# Minibinder edits against the molybdopterin synthase catalytic subunit

The target is the molybdopterin synthase catalytic subunit from Acidobacteriota.

Target sequence: MMYLTHEPIDLAALLAAPRPSDGAVCLFVGVIRNESEGGETVAIEYQAYEEMAESELAHVAASISQEWPPAVVRICHRLGRLSVGEPSVAILVTAPHRETAFAACRLAIEWLKEWVPIWKKEIRPDGSGEWVEPTSRSMLSDTLLSPKWRQEELP

Starting binder sequence: GIRFWIVPKLESGKEAPITIEVYKDENGEYVVDLTFFFGMNEEGEIEEYTEEDLKEIEKIDKEIKEEILEFLKNQ

Predicted structure:
């Protein structure tokens, strides 16, 4: 199953998914803003080790469905260079009732941002930018396999 | 279980992305599964690994498994 695309996200195709038993649909769409911590942003470029990111996105979706049956989770993240206002990620959850749809959708975007290895480069008006490592990668590296992790971080 | 990823850098400077999963099997013993993926250079091209790179990756696999299992035994 493909969770990544280099094409604009097809939101209409996502919304065609509900099952007859679903009474709720929750959709989260992340869009490119013109501001970041470093000032004005005119575009964002997203890159990933695609097979690894696909694997981690699939894991997020499966984990949400296991935690919140009967929710069904669909995730699409766009790669490449995106302009302000373009969707970068869409998460659709279908469920029988709204409480599950909201909870699963919120958890899905939180886990995606925390666990999925997608790098971004925020492009400034002068065309410059630096690759930003995912915060989740840094914490996971420190937590499990860094020298600091081995001594302090396992539950 | 626990699941996470790292991207070690080989001596050649190439990256070797890894997903790591730690879980207990049906006998209650810890298992550490590593999955290696091809890295990419700054131009977005898939890395080509030499025999030395592959040997280094194999060593990384063994070392990570040993370190995690040893840490878990001391808990």
């Amino acid at each position: 199953m493909m969770y990544l695309t280099h094409e604009p996200i097809d939101l209409a195709a996502l919304l065609a998914a509900p099952r007859p038993s679903d009474g709720a649909v929750c959709l989260f769409v992340g869009v490119i803003r013109n501001e970041s911590e470093g000032g004005e942003t005119v575009a964002i470029e997203y890159q990933a080790y695609e097979e690894m990111a696909e694997s981690e996105l699939a894991h997020v979706a499966a984990s949400i469905s296991q935690e919140w049956p009967p929710a069904v989770v669909r995730i699409c993240h766009r790669l490449g260079r995106l302009s302000v206002g373009e969707p970068s990620v869409a998460i659709l959850v279908t469920a029988p009732h709204r409480e599950t749809a909201f909870a699963a959708c919120r958890l899905a975007i939180e886990w995606l941002k925390e666990w999925v290895p997608i790098w971004k480069k925020e492009i400034r008006p002068d065309g410059s930018g630096e690759w930003v490592e995912p915060t989740s990668r840094s914490m996971l590296s420190d937590t499990l396999l860094s020298p600091k992790w081995r001594q302090e971080e396992l539950p | 279980g626990i699941r996470f990823w790292i991207v070690p850098k080989l001596e050649s400077g190439k990256e070797a992305p890894i997903t790591i999963e730690v879980y207990k099997d049906e006998n209650g013993e810890y298992v550490v599964d590593l999955t290696f993926f091809f890295g990419m250079n700054e131009e977005g091209e898939i890395e080509e690994y030499t025999e030395e790179d592959l040997k280094e990756i194999e060593k990384i696999d063994k070392e990570i498994k040993e370190e995690i299992l040893e840490f878990l035994k001391n808990q």

Every structure and every judgment of binding here is computed, not measured.

## W5R

Binder Trp5, in the first strand, packs against target Met52, Pro117, Trp119, Pro134 and Ser136 and hydrogen bonds to the Trp115 backbone. It is through W5R that the binder is modified, and its predicted affinity falls. The mutant cannot be placed reliably on the target, probably because a flexible, charged chain is a poor substitute for an indole among mostly nonpolar neighbours. The starting design remains the incumbent, the best so far.

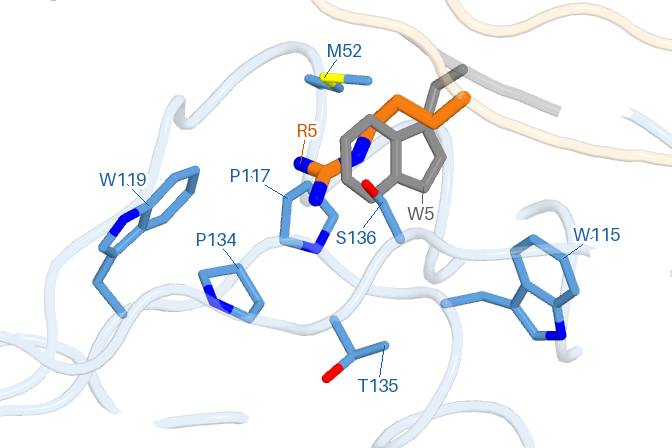
Close-up of W5R near target Met52, Trp115, Pro117 and Trp119, with the old side chain gray, the new one orange and target residues blue. Only one of the repeated predictions is pictured each time, with dashes for its possible hydrogen bonds; the text follows the consensus of the predictions, so the two can differ.

## E43N

Binder Glu43 lies in a loop and has no lasting contact with the target. Were the binder to take on E43N, the predicted result would be an improvement in binding. Asn43 makes no lasting contact either, so the contacts do not explain the gain. The mutant becomes the incumbent.

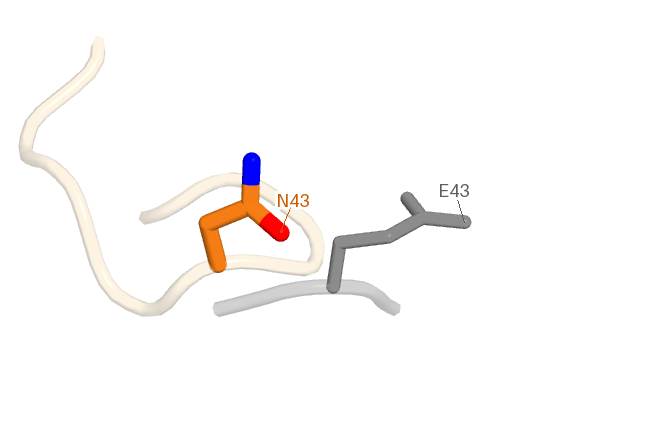
Close-up of E43N, with no target residue near enough to draw.

## W5F

In the incumbent, Trp5 lies against target Met52, Pro117, Trp119, Pro134 and Arg137 and still bonds to the Trp115 backbone. W5F yields a binder expected to grip the target less firmly. Phe5 keeps the same packing partners but loses the hydrogen bond, and binder Glu15 stops packing on target Tyr49. The smaller ring and missing indole NH are the likely costs. Trp5 stays.

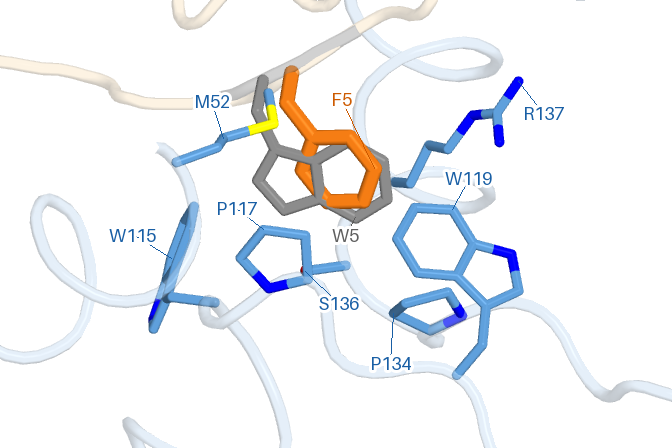
Close-up of W5F with target Met52, Trp115, Pro117, Trp119 and Pro134.

## W5D

W5D swaps the same tryptophan, with its broad packing and its bond to target Trp115, for a short acid. The variant is annotated as strongly affinity-lowering in the prediction. No dependable bound arrangement emerges. Aspartate presumably leaves the site underfilled and puts a charge where the target favors a ring. The incumbent is unchanged.

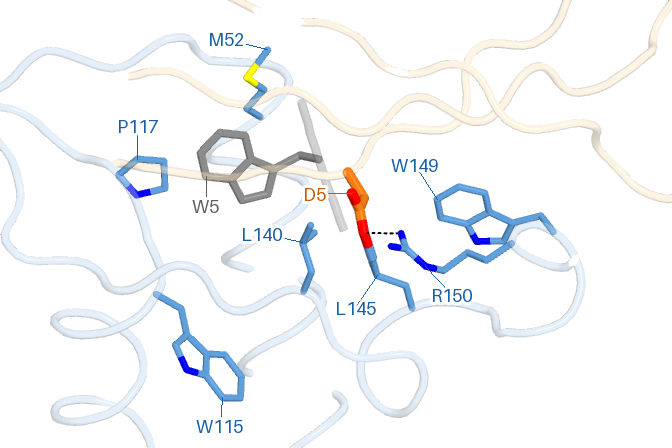
Close-up of W5D with target Met52, Trp115, Pro117, Leu140 and Leu145.

## E11K/F38K/K73E

Binder Glu11 and Phe38 sit in loops and Lys73 in the helix, and none touches the target consistently. The model says E11K/F38K/K73E strengthens the interface. Lys38 now packs against target Glu51 and hydrogen bonds to it through the backbone, while Lys11 and Glu73 stay out of contact. A lysine beside an acid is a plausible source of the gain, but this mutant cannot separate the edits. All three pass into the new incumbent.

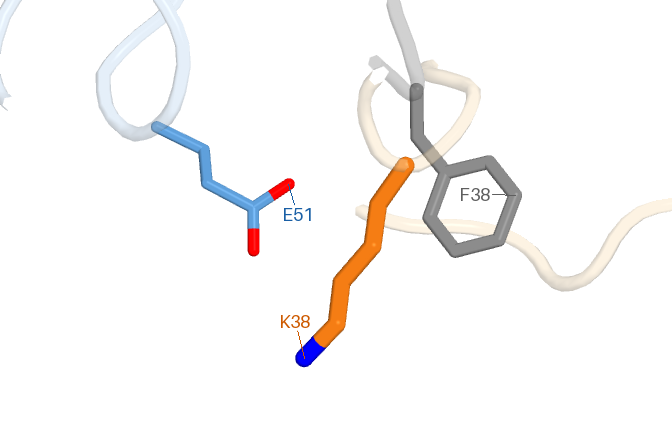
Close-up of F38K with target Glu51.

## I18W

Binder Ile18, in the second strand, only grazes target Met52. It is through I18W that the binder is modified, and its computed affinity falls sharply. Trp18 does no more than graze Met52 either, and the binder shifts. Binder Ile2 reaches target Trp149 and binder Ile68 reaches Leu144, but Phe4 loses target Ser141 and Leu145, and Ile6 also loses Leu145. The added bulk may disturb how the strands sit. The edit is dropped.

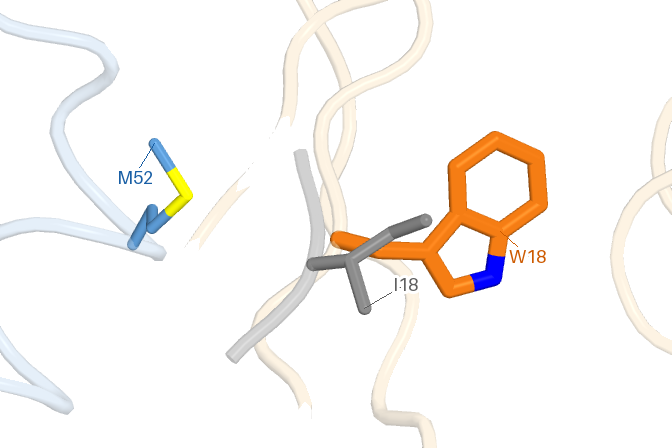
Close-up of I18W with target Met52.

## T50D

Binder Thr50 is a loop residue with no persistent target partner. Were the binder to take on T50D, no real change in binding would be expected. Asp50 also finds no partner, which probably explains why the extra charge matters so little. The incumbent keeps Thr50.

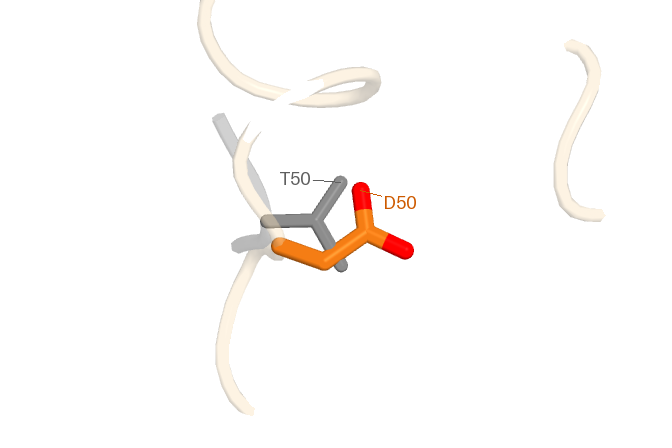
Close-up of T50D, with no target residue within drawing range.

## E15M/T19I/E67N

Binder Glu15, in a loop, packs on and hydrogen bonds to target Tyr49, and Thr19, in the second strand, rests against target Met52 and Glu56. Glu67, in the binder's helix, hydrogen bonds to target Ser146, including its backbone, and to Trp149. E15M/T19I/E67N yields a binder predicted to grip much less firmly than the incumbent.

Met15 and Ile19 keep their packing, but the bond to Tyr49 is gone, and Asn67 merely brushes target Leu144. Binder Lys38 gains a salt bridge to target Glu51. The lost hydrogen bonds are a likely cause, though no single edit can be blamed. None is kept.

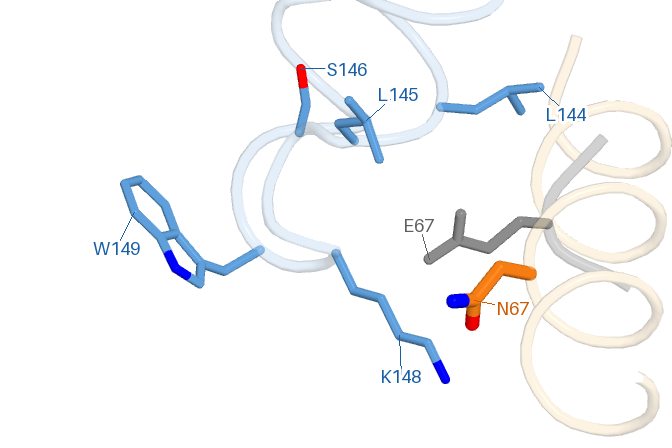
Close-up of E67N with target Leu144, Ser146 and Trp149.

## I6R

Binder Ile6, in the first strand, packs against target Leu145. Variant I6R is annotated as affinity-lowering by the model. Arg6 only skims target Ser136, Arg137 and Leu140, and the binder moves. Its Val7 gains target Trp119, but Phe4 loses Ser141 and Leu145, and Trp5 loses Met52. Replacing a nonpolar partner for the leucine seems to unseat the neighbouring strand residues too. Ile6 stays.

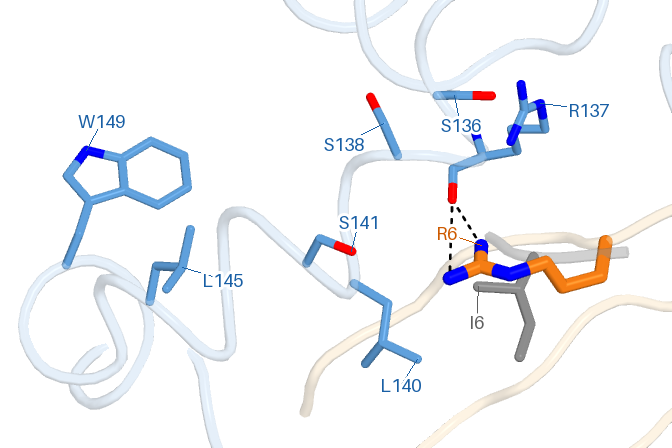
Close-up of I6R with target Ser136, Arg137, Leu140 and Leu145.

## I6Q

I6Q puts a neutral polar side chain in place of the isoleucine that meets target Leu145. The model says this greatly weakens the interface. It finds no trustworthy placement for the mutant. Since glutamine and arginine both fare poorly, the likely problem is the loss of hydrophobic packing more than charge itself. The incumbent stands.

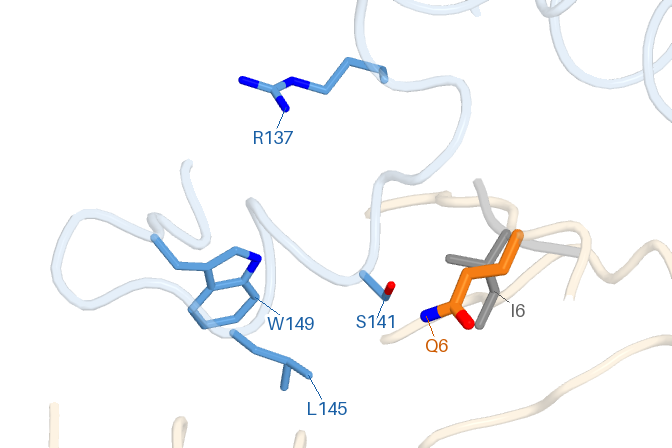
Close-up of I6Q with target Arg137, Ser141, Leu145 and Trp149.

## M40P

Binder Met40 lies in a loop and rests on target Tyr49. It is through M40P that the binder is modified, and its predicted affinity rises. Pro40 rests on the same tyrosine, so no new partner accounts for the gain. Proline restricts the backbone and may hold the loop in a suitable shape, and its ring packs well on aromatic faces. This mutant is the new incumbent.

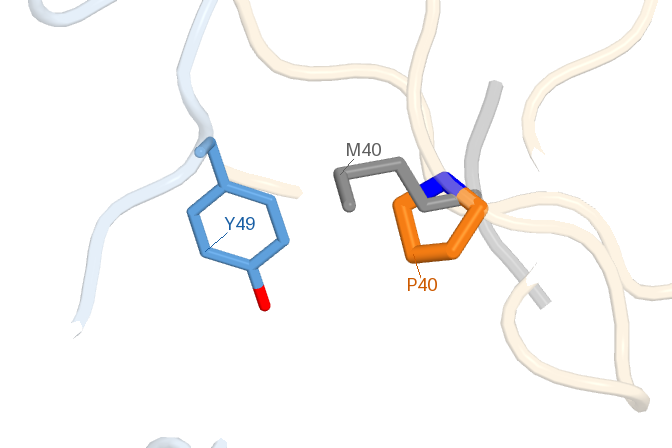
Close-up of M40P with target Tyr49.

## R3G

Binder Arg3, in the first strand, forms a salt bridge with Glu56 and packs on His59, both in a target helix. Were the binder to take on R3G, the modelled result would be a loss of binding. Gly3 gives up both contacts and makes a backbone hydrogen bond to target Arg137. That apparently does not replace the charge pair, and glycine may also loosen the strand. Arg3 is retained.

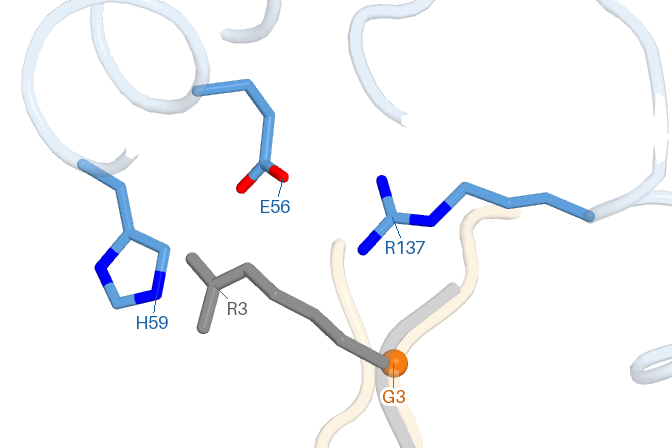
Close-up of R3G with target Glu56, His59 and Arg137.

## E15R

Binder Glu15 both packs against target Tyr49 and hydrogen bonds to it. E15R yields a binder expected to grip about as firmly as the incumbent. Arg15 keeps the packing and trades the hydrogen bond for a salt bridge with target Glu153. The exchange appears roughly even, suggesting that this position accepts either charge. The incumbent keeps Glu15.

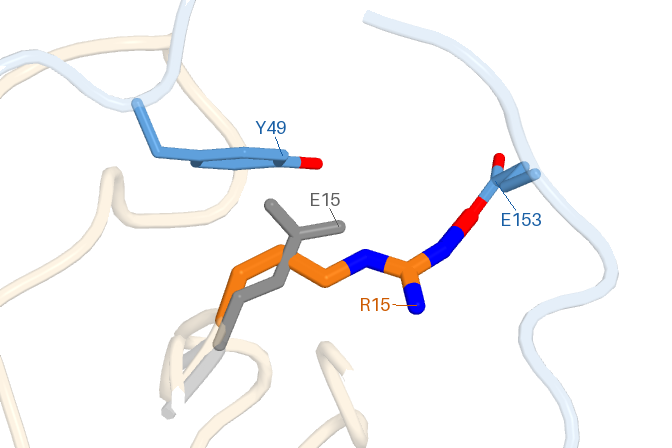
Close-up of E15R with target Tyr49 and Glu153.

## K38L

Binder Lys38 has packing and a backbone hydrogen bond with target Glu51. Variant K38L is annotated as strongly affinity-lowering in the prediction. Leu38 holds no contact and the binder shifts, with Phe4 losing target Ser141 and Leu144 and Ile6 losing Leu145, although Thr19 gains a hydrogen bond to target Glu56.

Neither leucine nor the original phenylalanine engages Glu51, which suggests that a long, positive side chain helps settle this loop beside the acid. Lys38 stays.

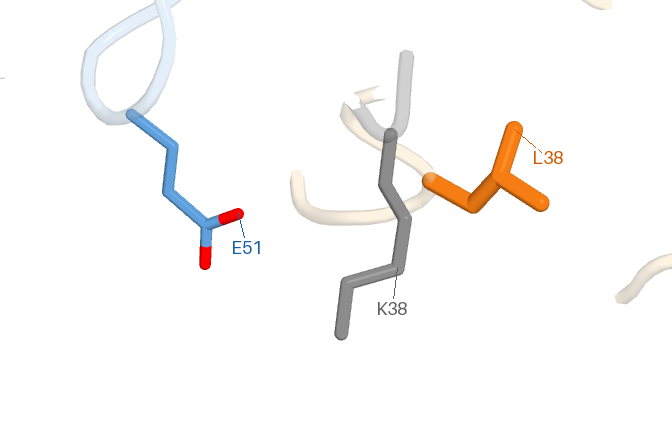
Close-up of K38L with target Glu51.

## F37Y/Y49F/E73K

Binder Phe37, in a loop, lies against Glu51, Met52 and Ser55 on a target helix. The binder's own Tyr49, in a loop, and its helical Glu73 have no stable target contacts. The model says F37Y/Y49F/E73K greatly weakens the interface.

Tyr37 keeps the packing and adds a hydrogen bond to Ser55, while Phe49 and Lys73 remain out of contact. The binder shifts, bringing its Phe4, Glu67 and Ile68 against target Trp149, but Phe4 loses Ser141 and Leu144, and Ile6 loses Leu145. The new hydroxyl might force that move, although the other edits could act through the fold or charge. All three are discarded.

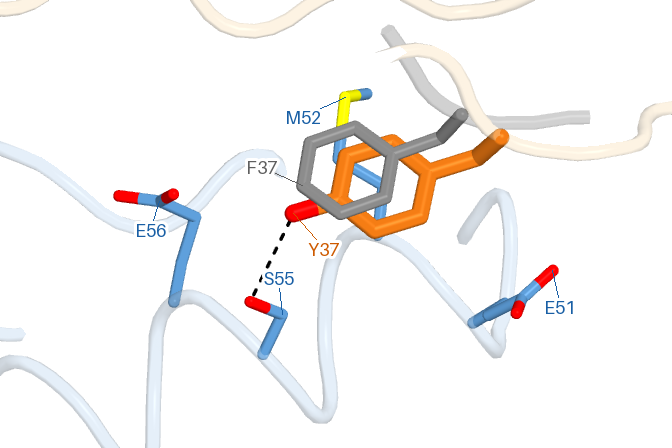
Close-up of F37Y with target Glu51, Met52, Ser55 and Glu56.

## F4L

Binder Phe4, in the first strand, contacts target Leu140, Ser141, Leu144 and Leu145. It is through F4L that the binder is modified, and its computed affinity holds about steady. Leu4 reaches only Ser141 and Leu145. A smaller hydrophobic side chain seems sufficient, perhaps because those contacts matter most. With no clear gain, Phe4 stays.

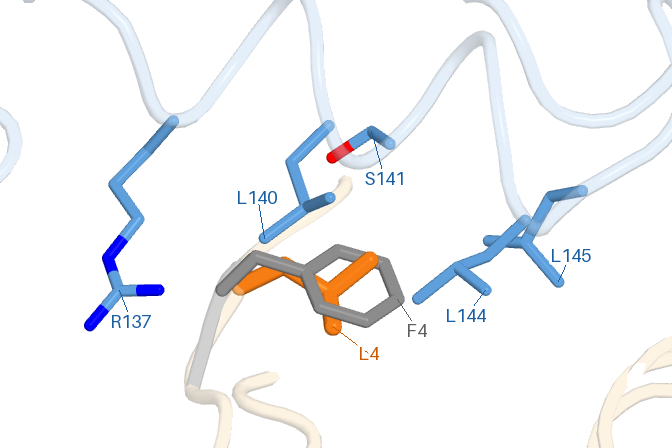
Close-up of F4L with target Leu140, Ser141, Leu144 and Leu145.

## E67K

Binder Glu67 hydrogen bonds to target Ser146, its backbone included, and to Trp149. Were the binder to take on E67K, a loss of binding would be expected. Lys67 finds no lasting partner, and binder Ile6, Val7 and Pro8 lose target Leu145, Gln151 and Trp149, respectively. Lysine cannot accept hydrogen bonds as a carboxylate does, so it probably stops securing this stretch of the target. The edit is not adopted.

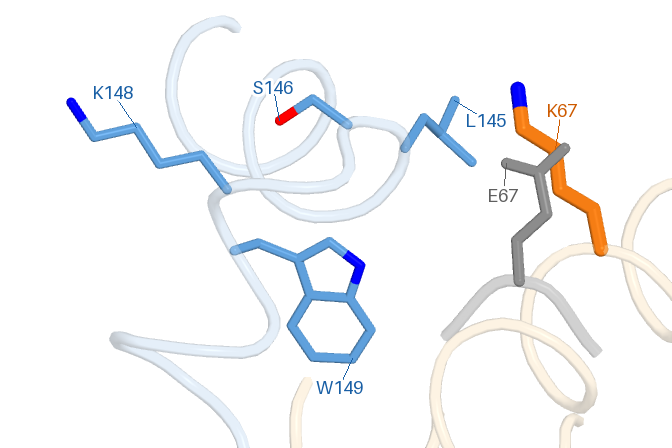
Close-up of E67K with target Leu145, Ser146, Lys148 and Trp149.

## F37L

The ring of binder Phe37 spans target Glu51, Met52 and Ser55. F37L yields a binder predicted to grip far less firmly than the incumbent. Leu37 still meets Glu51 and Met52 but misses Ser55, and binder Val7 loses target Gln151. The drop is large for so modest a change in contacts, hinting that the flat ring fits this helix closely or supports the binder's loop. Phe37 stays.

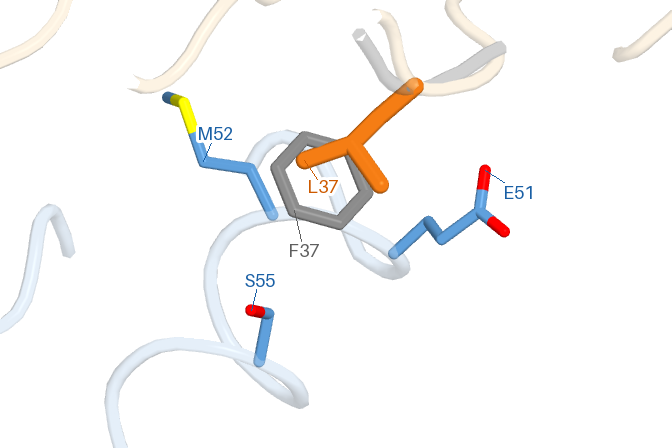
Close-up of F37L with target Glu51, Met52 and Ser55.

## R3T/I6L/E67K

Binder Arg3 engages target Glu56 and His59, Ile6 packs on Leu145, and Glu67 bonds to Ser146 and Trp149. Variant R3T/I6L/E67K is annotated as strongly affinity-lowering by the model. Leu6 still meets Leu145, but Thr3 and Lys67 have no regular partners. Binder Pro8 also loses target Trp149, and binder Glu63 loses its salt bridge to target Lys148. Removing polar anchors at separate sites plausibly compounds the damage, though each edit's share is unknown. The incumbent is unchanged.

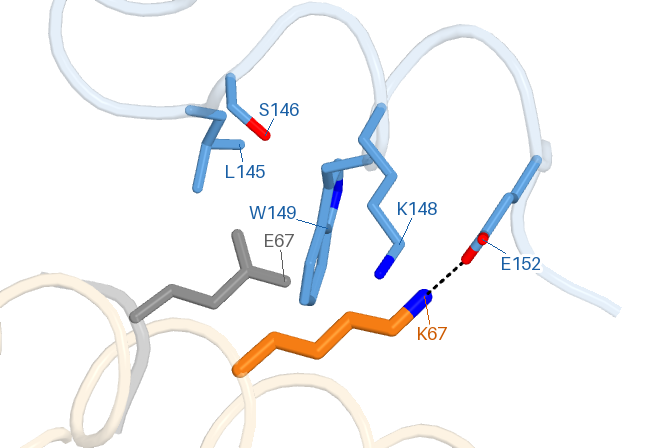
Close-up of E67K in the triple mutant, with target Leu145, Ser146, Lys148 and Trp149.

## The final design and what the target favors

The best design is the incumbent established by M40P, carrying E11K/F38K/M40P/E43N/K73E. It is predicted to bind much better than the starting design, and its interface is modelled with confidence.

Final binder sequence: GIRFWIVPKLKSGKEAPITIEVYKDENGEYVVDLTFFKGPNENGEIEEYTEEDLKEIEKIDKEIKEEILEFLENQ

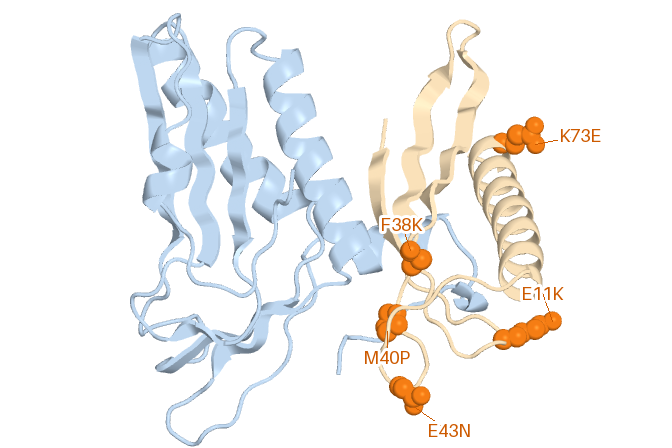
The whole final complex, with the target pale blue, the binder pale orange and side chains that differ from the start as orange spheres.

The predictions favor a hydrophobic first strand. Position 5 prefers tryptophan, set among target Met52, Pro117, Trp119 and Pro134, over phenylalanine, arginine or aspartate. Position 6 wants a nonpolar partner for target Leu145, while position 4 accepts phenylalanine or leucine.

In the binder's loops, the predictions favor Phe37 against the target helix bearing Met52, Lys38 beside target Glu51, and Pro40 on target Tyr49. Position 15 tolerates glutamate or arginine. Asn43 is favored too, for reasons the contacts do not show.

The favored polar anchors are binder Arg3, paired with target Glu56, and binder Glu67, bonded to target Ser146 and Trp149. The rest of the binder's helix adds packing from Ile60, Ile64, Ile68 and Phe71 on the target stretch from Thr143 to Trp149, and a salt bridge from Glu63 to Lys148, although these positions were not varied.

The predictions disfavor charged residues at binder position 5, polar ones at 6, tryptophan at 18, leucine at 37 or 38, and removal of either polar anchor. They also warn against counting on a new contact when the binder shifts to make it, since every such shift here pulls Phe4 and Ile6 from some of their partners and comes with weaker predicted binding.